The starting design was an 88-residue helical minibinder that lay across a largely helical face of the CID domain of CTD kinase subunit gamma from Schizosaccharomyces pombe. All structures and binding effects described here were predicted by computation rather than measured.

Target sequence: DPFEGRMTFLQLLGKLNASQFSQIKPAQFAIKHLDLEEDLYSCIWEELESGSFNTRVNIMYFVDTLCEMCLKNGLTGGYLNMISRDICKLVQNVAPIGAAGAANAPEVRKVLQSLHEKKVIDDNQYKDAMATVEAHE

Starting binder sequence: SRLSPREREALAFKAALDQLAAMPGETLDEFAREARQYATPSDEELNALLAELARAGDREGKIQVLIRILKYEFGGDEEPIKAFLREL

Computed backbone of the complex, before any changes:
Amino acid sequence: DPFEGRMTFLQLLGKLNASQFSQIKPAQFAIKHLDLEEDLYSCIWEELESGSFNTRVNIMYFVDTLCEMCLKNGLTGGYLNMISRDICKLVQNVAPIGAAGAANAPEVRKVLQSLHEKKVIDDNQYKDAMATVEAHE
Amino acid sequence: SRLSPREREALAFKAALDQLAAMPGETLDEFAREARQYATPSDEELNALLAELARAGDREGKIQVLIRILKYEFGGDEEPIKAFLREL
């Protein structure tokens, strides 16, 4: 049920912190419900848009974990395509210009490097996303 | 091709367990400490299991409680969970 799936996923995203346990649980849920990929992806954006800046960086850690789990299990397309398509928008949301966004920039840079190494984002996407983060420096 | 609901659940469990096993440098005690940091006030069943973990006095006791915690949180079969924990 898409409504129940969205509610559960939003609750899991609300519990994100720097702990890898907090990242693996919602990523497992996302993979379990591949039939709801678009609905669950929209939940990520809901949490980003309504969350504190600390919550937003935890979403970036979660995105990195989700991408890794998808790649390791042959789940190409879906989440990977949506994340790579929106990578600059993600960066702008998590590390926008301003003091609070600037505090997130180092962590966003680490995640971008990780996603680039995993080939989730290509050279042009990486360059554009890094340029967005570098505007704070 | 589409996966059945059962196949998706098995894949999701494998993905989760592989990721837990990839966590760096964990001893059983470090893993138990990390698991306790994930406590959620609104999840009474998880919190009860975490309290049991805190009272476990030896390695075997900790493994048995952690099996229950990981099965509660991630589902799946107990044997892969047990194998993972015994390597810590």

The binder gathered Leu20, Met23, Phe31, Ala35, Tyr38, Leu70 and Phe74 around the target's Phe21. Its first helix ran past target Ile24, Gln28, Ile31 and Lys32, its second reached target Ser19 and Gln20, and its fourth met target Lys25. Each round mutated the running best, initially this design, and was judged against it.

In round 1, the Glu34→Asp change was predicted to be roughly neutral for binding. From the binder's second helix, glutamate had hydrogen-bonded to target Ser19 and the backbone of Gln20. Aspartate, with the same charge but one methylene shorter, only grazed target Ser19 and Phe21. A new salt bridge from binder Glu9 to target Lys32 may have offset the loss. The starting design was kept.

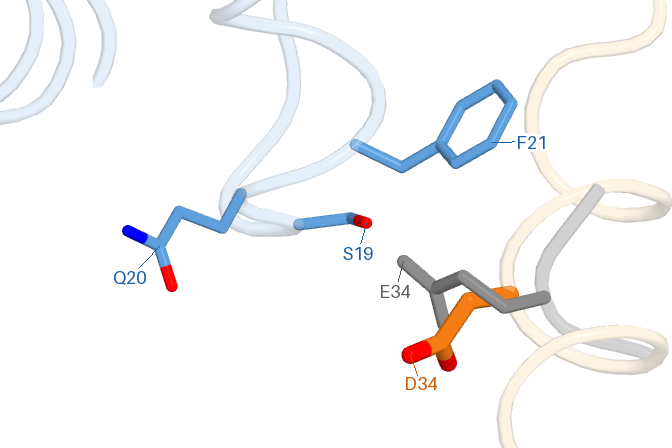
Glu34→Asp, with the old side chain in gray, the new one in orange and target Ser19, Gln20 and Phe21 in blue. These views use one predicted model apiece and draw its polar contacts as dashes; the text follows the consensus of the predictions, so the two can differ.

With Leu20→Phe applied in round 2, predicted binding was enhanced. Both side chains packed from the first helix against target Phe21 and Ile24, so the larger aromatic ring probably filled the same hydrophobic patch more completely. Although binder Glu34 gave up its side-chain hydrogen bond to target Ser19, this variant became the running best.

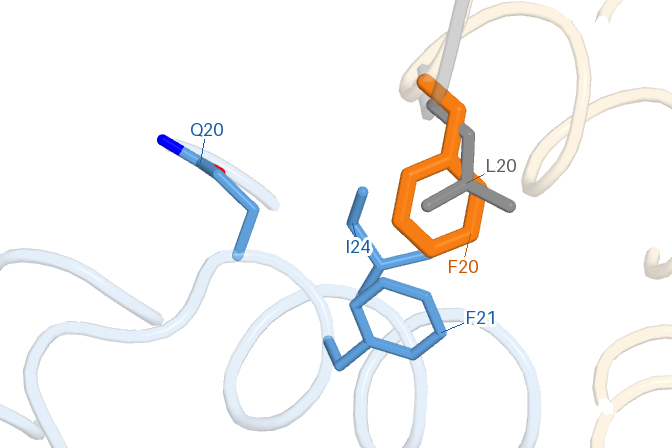
Leu20→Phe beside target Gln20, Phe21 and Ile24.

Relative to the running best, Met23→Leu with Glu34→Asp made the computed interaction far weaker in round 3. The binder's loop residue Met23 had rested on target Gln20, and its Glu34 had touched target Ser19, Gln20 and Phe21. The mutant could not be placed reliably, leaving no new contacts to interpret, and it was set aside.

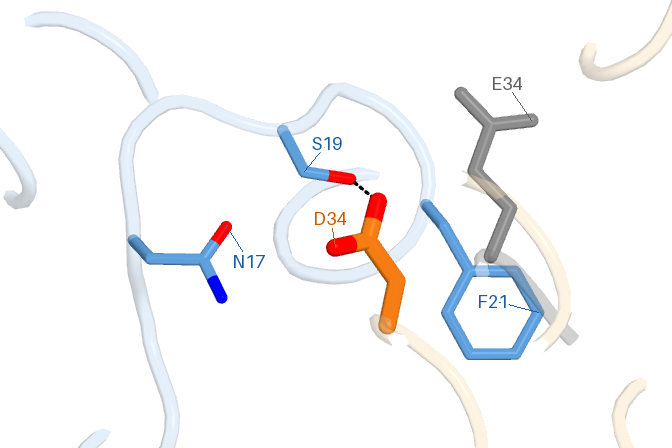
Glu34→Asp near target Asn17, Ser19 and Phe21, with the old binder laid onto the new pose.

Modeling suggested that, upon Thr40→Asp and Glu73→Gln in round 4, the binder lost much of its affinity. Thr40, in a loop, had lain against target Lys15, while Glu73, in the fourth helix, had formed a salt bridge with target Lys25. No dependable complex emerged. Neutral glutamine cannot form that ion pair, but the added charge in the loop could also have been responsible. Neither mutation was kept.

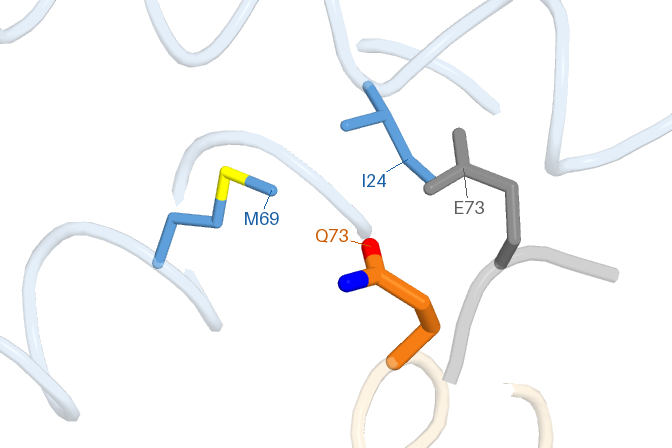
Glu73→Gln near target Ile24 and Met69, with the old binder superimposed on the new pose.

Glu34→Asp alone, in round 5, counted as a probable loser for predicted binding. Aspartate retained the backbone hydrogen bond to target Ser19 and added bonds to Ser19 and the Gln20 backbone, but lacked glutamate's packing against target Phe21. These mixed changes did not clearly explain the result, and Glu34 stayed.

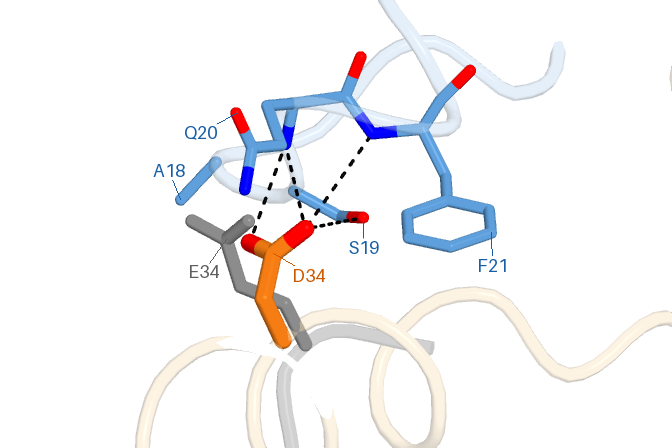
Glu34→Asp among target Ala18, Ser19, Gln20 and Phe21.

In round 6, the Met23→Leu change severely hurt predicted binding. Methionine had leaned on target Gln20, whereas the leucine variant had no well-defined position on the target. A branched, wholly nonpolar side chain may have adapted poorly to this polar neighbour. The mutation was dropped, and its effect alone could have accounted for round 3.

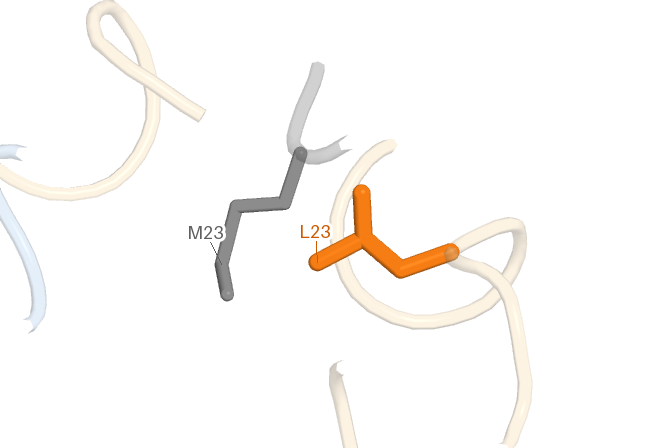
Met23→Leu, with the old binder laid onto the new pose and no target residue close enough to draw.

With Phe74→Glu applied in round 7, modeled binding was greatly reduced. From the fourth helix, the ring had covered target Phe21, Ile24, Lys25 and Gln28, and its backbone had hydrogen-bonded to Gln28. Glutamate instead formed salt bridges with target Lys25 and Lys32. Ion pairs must compete with water, and these apparently could not repay the lost nonpolar packing. Phe74 was retained.

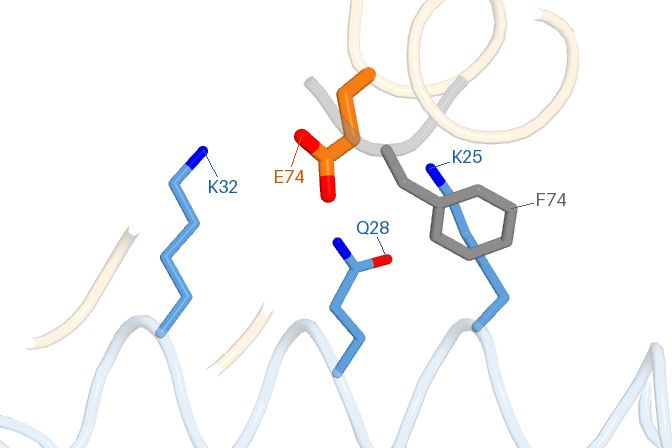
Phe74→Glu with target Lys25, Gln28 and Lys32, the old binder overlaid on the new pose.

In round 8, Tyr38→Phe together with Ile67→Thr made the predicted interaction weaker than that of the running best. Without its hydroxyl, the second-helix ring still met target Phe21, Ser22 and Lys25. Binder position 67, in the fourth helix, had no persistent target contact before or after. Threonine might have loosened the binder's own packing, but the contacts did not settle the cause. The pair was discarded.

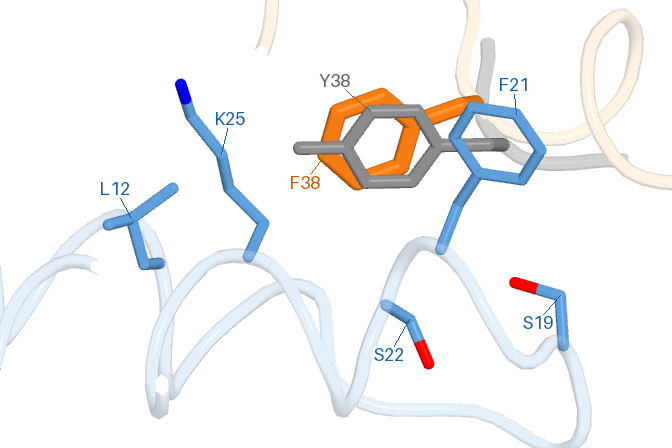
Tyr38→Phe facing target Phe21, Ser22 and Lys25.

Modeling of Glu73→Phe in round 9 suggested a large loss of affinity. Glutamate had engaged target Lys25 through packing, a backbone hydrogen bond and a salt bridge; with phenylalanine, no trustworthy arrangement was found. A bulky, uncharged ring was plausibly a poor partner for the lysine here, and Glu73 remained.

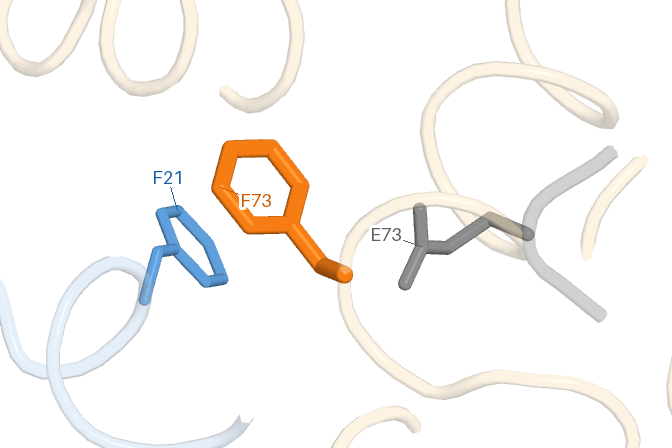
Glu73→Phe near target Phe21, with the old binder aligned to the new pose.

Met23→Asn, in round 10, was a predicted winner for binding. Methionine's packing against target Gln20 gave way to a hydrogen bond, and binder Glu26, in the same loop, also bonded to that glutamine. Since the similarly sized leucine had fared badly, the benefit probably came from the polar amide rather than from shortening. The running best now carried Phe20 and Asn23.

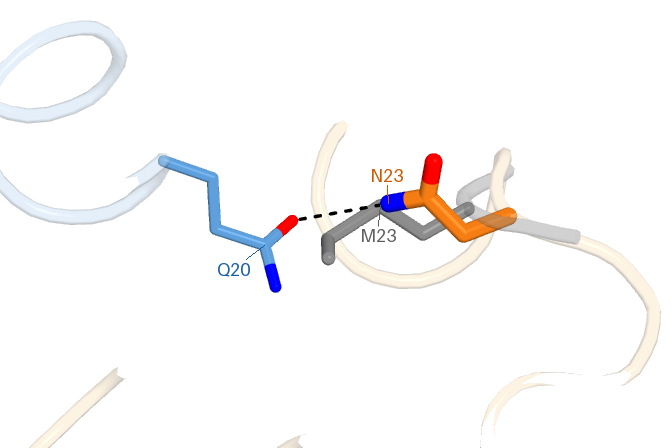
Met23→Asn beside target Gln20.

On this background, the Glu34→Asp change of round 11 was computed to hurt binding badly. Glutamate had hydrogen-bonded to the backbone of target Gln20, touched target Phe21 and bonded through its own backbone to target Ser19. The aspartate variant's placement was uncertain, so contacts could not explain why it fared worse than in rounds 1 and 5. It was not adopted.

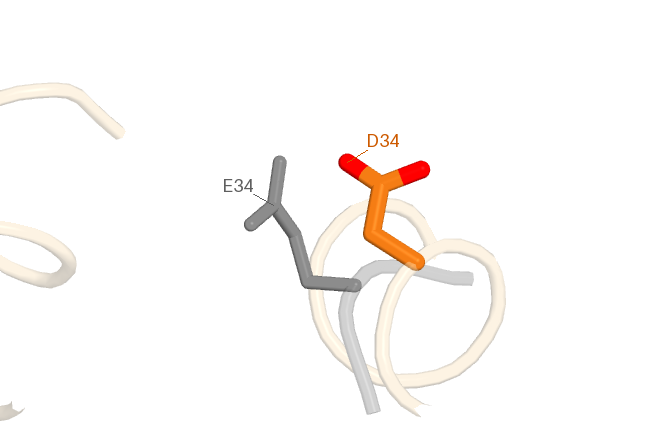
Glu34→Asp, with the old binder overlaid on the new pose and no target residue within drawing range.

With Glu34→Leu applied in round 12, expected binding fell sharply. Leucine's side chain could not reproduce the hydrogen bond to the target's Gln20 backbone, which may be why no convincing complex formed. The running best was unchanged.

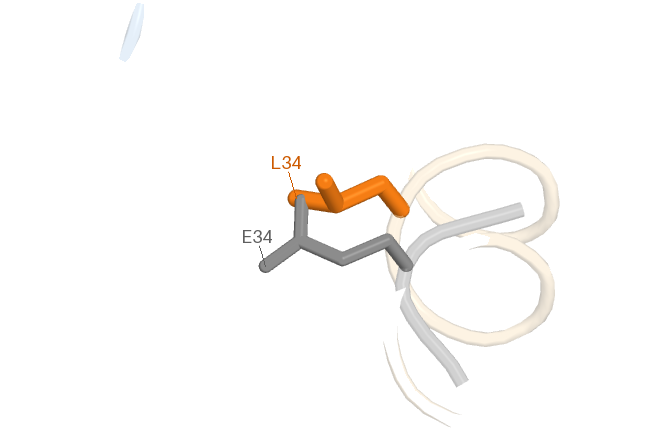
Glu34→Leu, with the old binder superimposed on the new pose and no target residue near enough to show.

Relative to the running best, Ala16→Leu with Phe74→Ala made the modeled interaction much weaker in round 13. Both original residues had touched target Gln28, Ala16 doing so from the first helix, and the mutant had no reliable binding geometry. Removing the ring's broad packing was a likely cost, as in round 7, though crowding by leucine could not be excluded. Both mutations were rejected.

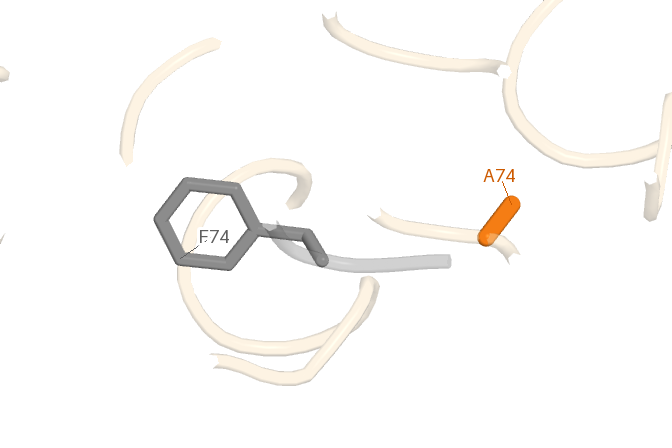
Phe74→Ala, with the old binder aligned to the new pose and no target residue close enough to draw.

Modeling suggested that, upon Glu34→Ile in round 14, affinity dropped steeply. The contacts with target Ser19, Gln20 and Phe21 gave way to an unresolved interface. Like leucine, isoleucine offered only hydrocarbon where the target backbone seemed to call for a hydrogen-bond acceptor. It was not carried forward.

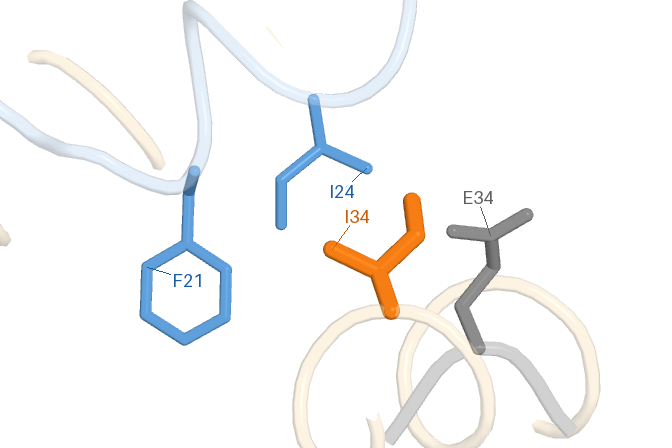
Glu34→Ile near target Phe21 and Ile24, with the old binder laid onto the new pose.

Gln19→Val, in round 15, ranked as a heavy loser for predicted binding. From the first helix, glutamine had stretched across target Ile24, Thr65, Glu68 and Met69 and hydrogen-bonded to Glu68. The variant could not be positioned with confidence. Valine probably lacked the necessary reach and polarity, and its branching is also less favorable in helices. Gln19 stayed.

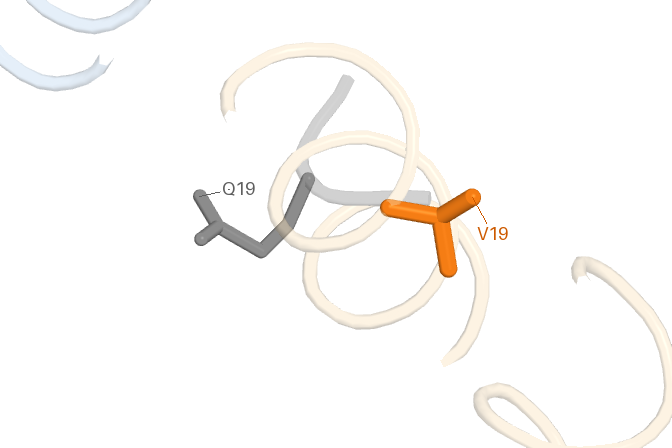
Gln19→Val, with the old binder overlaid on the new pose and no target residue near enough to show.

In round 16, the combined Gln19→Arg and Phe31→Ile change greatly hurt computed binding. It replaced both the amide bonded to target Glu68 and a second-helix ring resting on target Phe21. Arginine might in principle have paired with Glu68, but no credible pose emerged, and the two effects could not be separated. Neither mutation was retained.

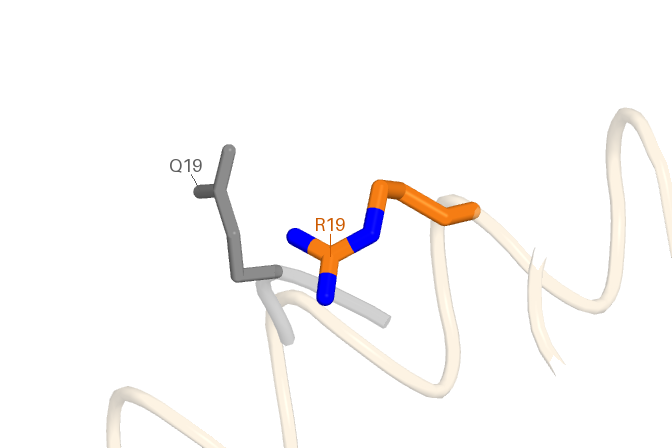
Gln19→Arg, with the old binder superimposed on the new pose and no target residue within drawing range.

With Phe31→Leu and Glu34→Asp applied in round 17, predicted binding was slightly enhanced. Leucine kept the contact with target Phe21, while aspartate nestled against target Ser19, Gln20 and Phe21 and hydrogen-bonded to the backbones of Gln20 and Phe21. Binder Gln37 reached target Ser19, and binder Ile69 and Glu73 joined the packing around target Phe21, although Glu73 lost its salt bridge to target Lys25. The smaller leucine may have let the helix settle close enough to suit aspartate, but it was never tested alone. Both mutations entered the running best.

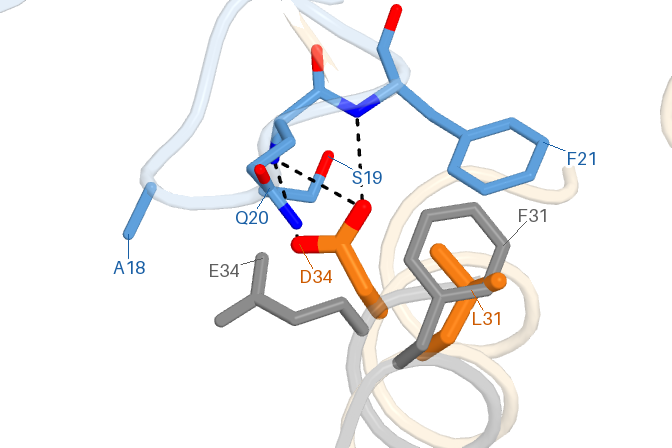
Phe31→Leu and Glu34→Asp beside target Ala18, Ser19, Gln20 and Phe21.

In round 18, Leu11→Ile with Tyr38→Phe made the predicted interaction neither appreciably stronger nor weaker. In the first helix, leucine had touched target Ile31, Asn73 and Leu75, whereas isoleucine reached only Asn73. Binder Phe38 kept tyrosine's contacts with target Phe21 and Ser22 and added Lys15 and Lys25. Elsewhere, binder Arg8 gained a salt bridge to target Asp35, while binder Lys14 and Glu26 lost hydrogen bonds. Gains and losses may have cancelled, and the running best stood.

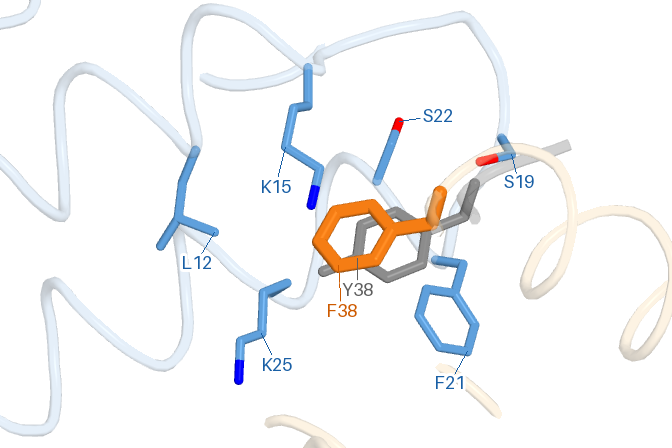
Tyr38→Phe facing target Lys15, Phe21, Ser22 and Lys25.

The best design overall came from round 17 and carried Leu20→Phe, Met23→Asn, Phe31→Leu and Glu34→Asp. It was predicted to bind far better than the start, with a confidently modeled interface.

Final binder sequence: SRLSPREREALAFKAALDQFAANPGETLDELARDARQYATPSDEELNALLAELARAGDREGKIQVLIRILKYEFGGDEEPIKAFLREL

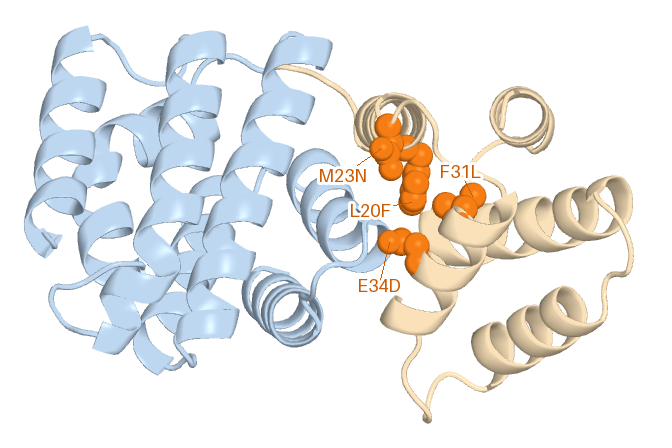
The final complex, with the target in pale blue, the binder in pale orange and side chains that differ from the start as orange spheres.

For this target, the predictions favored a hydrophobic enclosure around its Phe21 and Ile24, edged with polar contacts. Binder positions 20 and 74 did best with phenylalanine, supported by a nonpolar residue at 31 and an aromatic ring at 38. At the edge, the preferred binder residues were Gln19 opposite target Glu68, Asn23 opposite target Gln20 and Glu73 beside target Lys25. Binder position 34 did best with a carboxylate near the target's Gln20 backbone, its preferred length depending on its neighbours: aspartate was part of an improvement only alongside Leu31. The predictions disfavored branched hydrocarbon side chains at binder positions 19, 23 and 34, phenylalanine at 73, and trading the ring at 74 for a carboxylate, even one that formed salt bridges.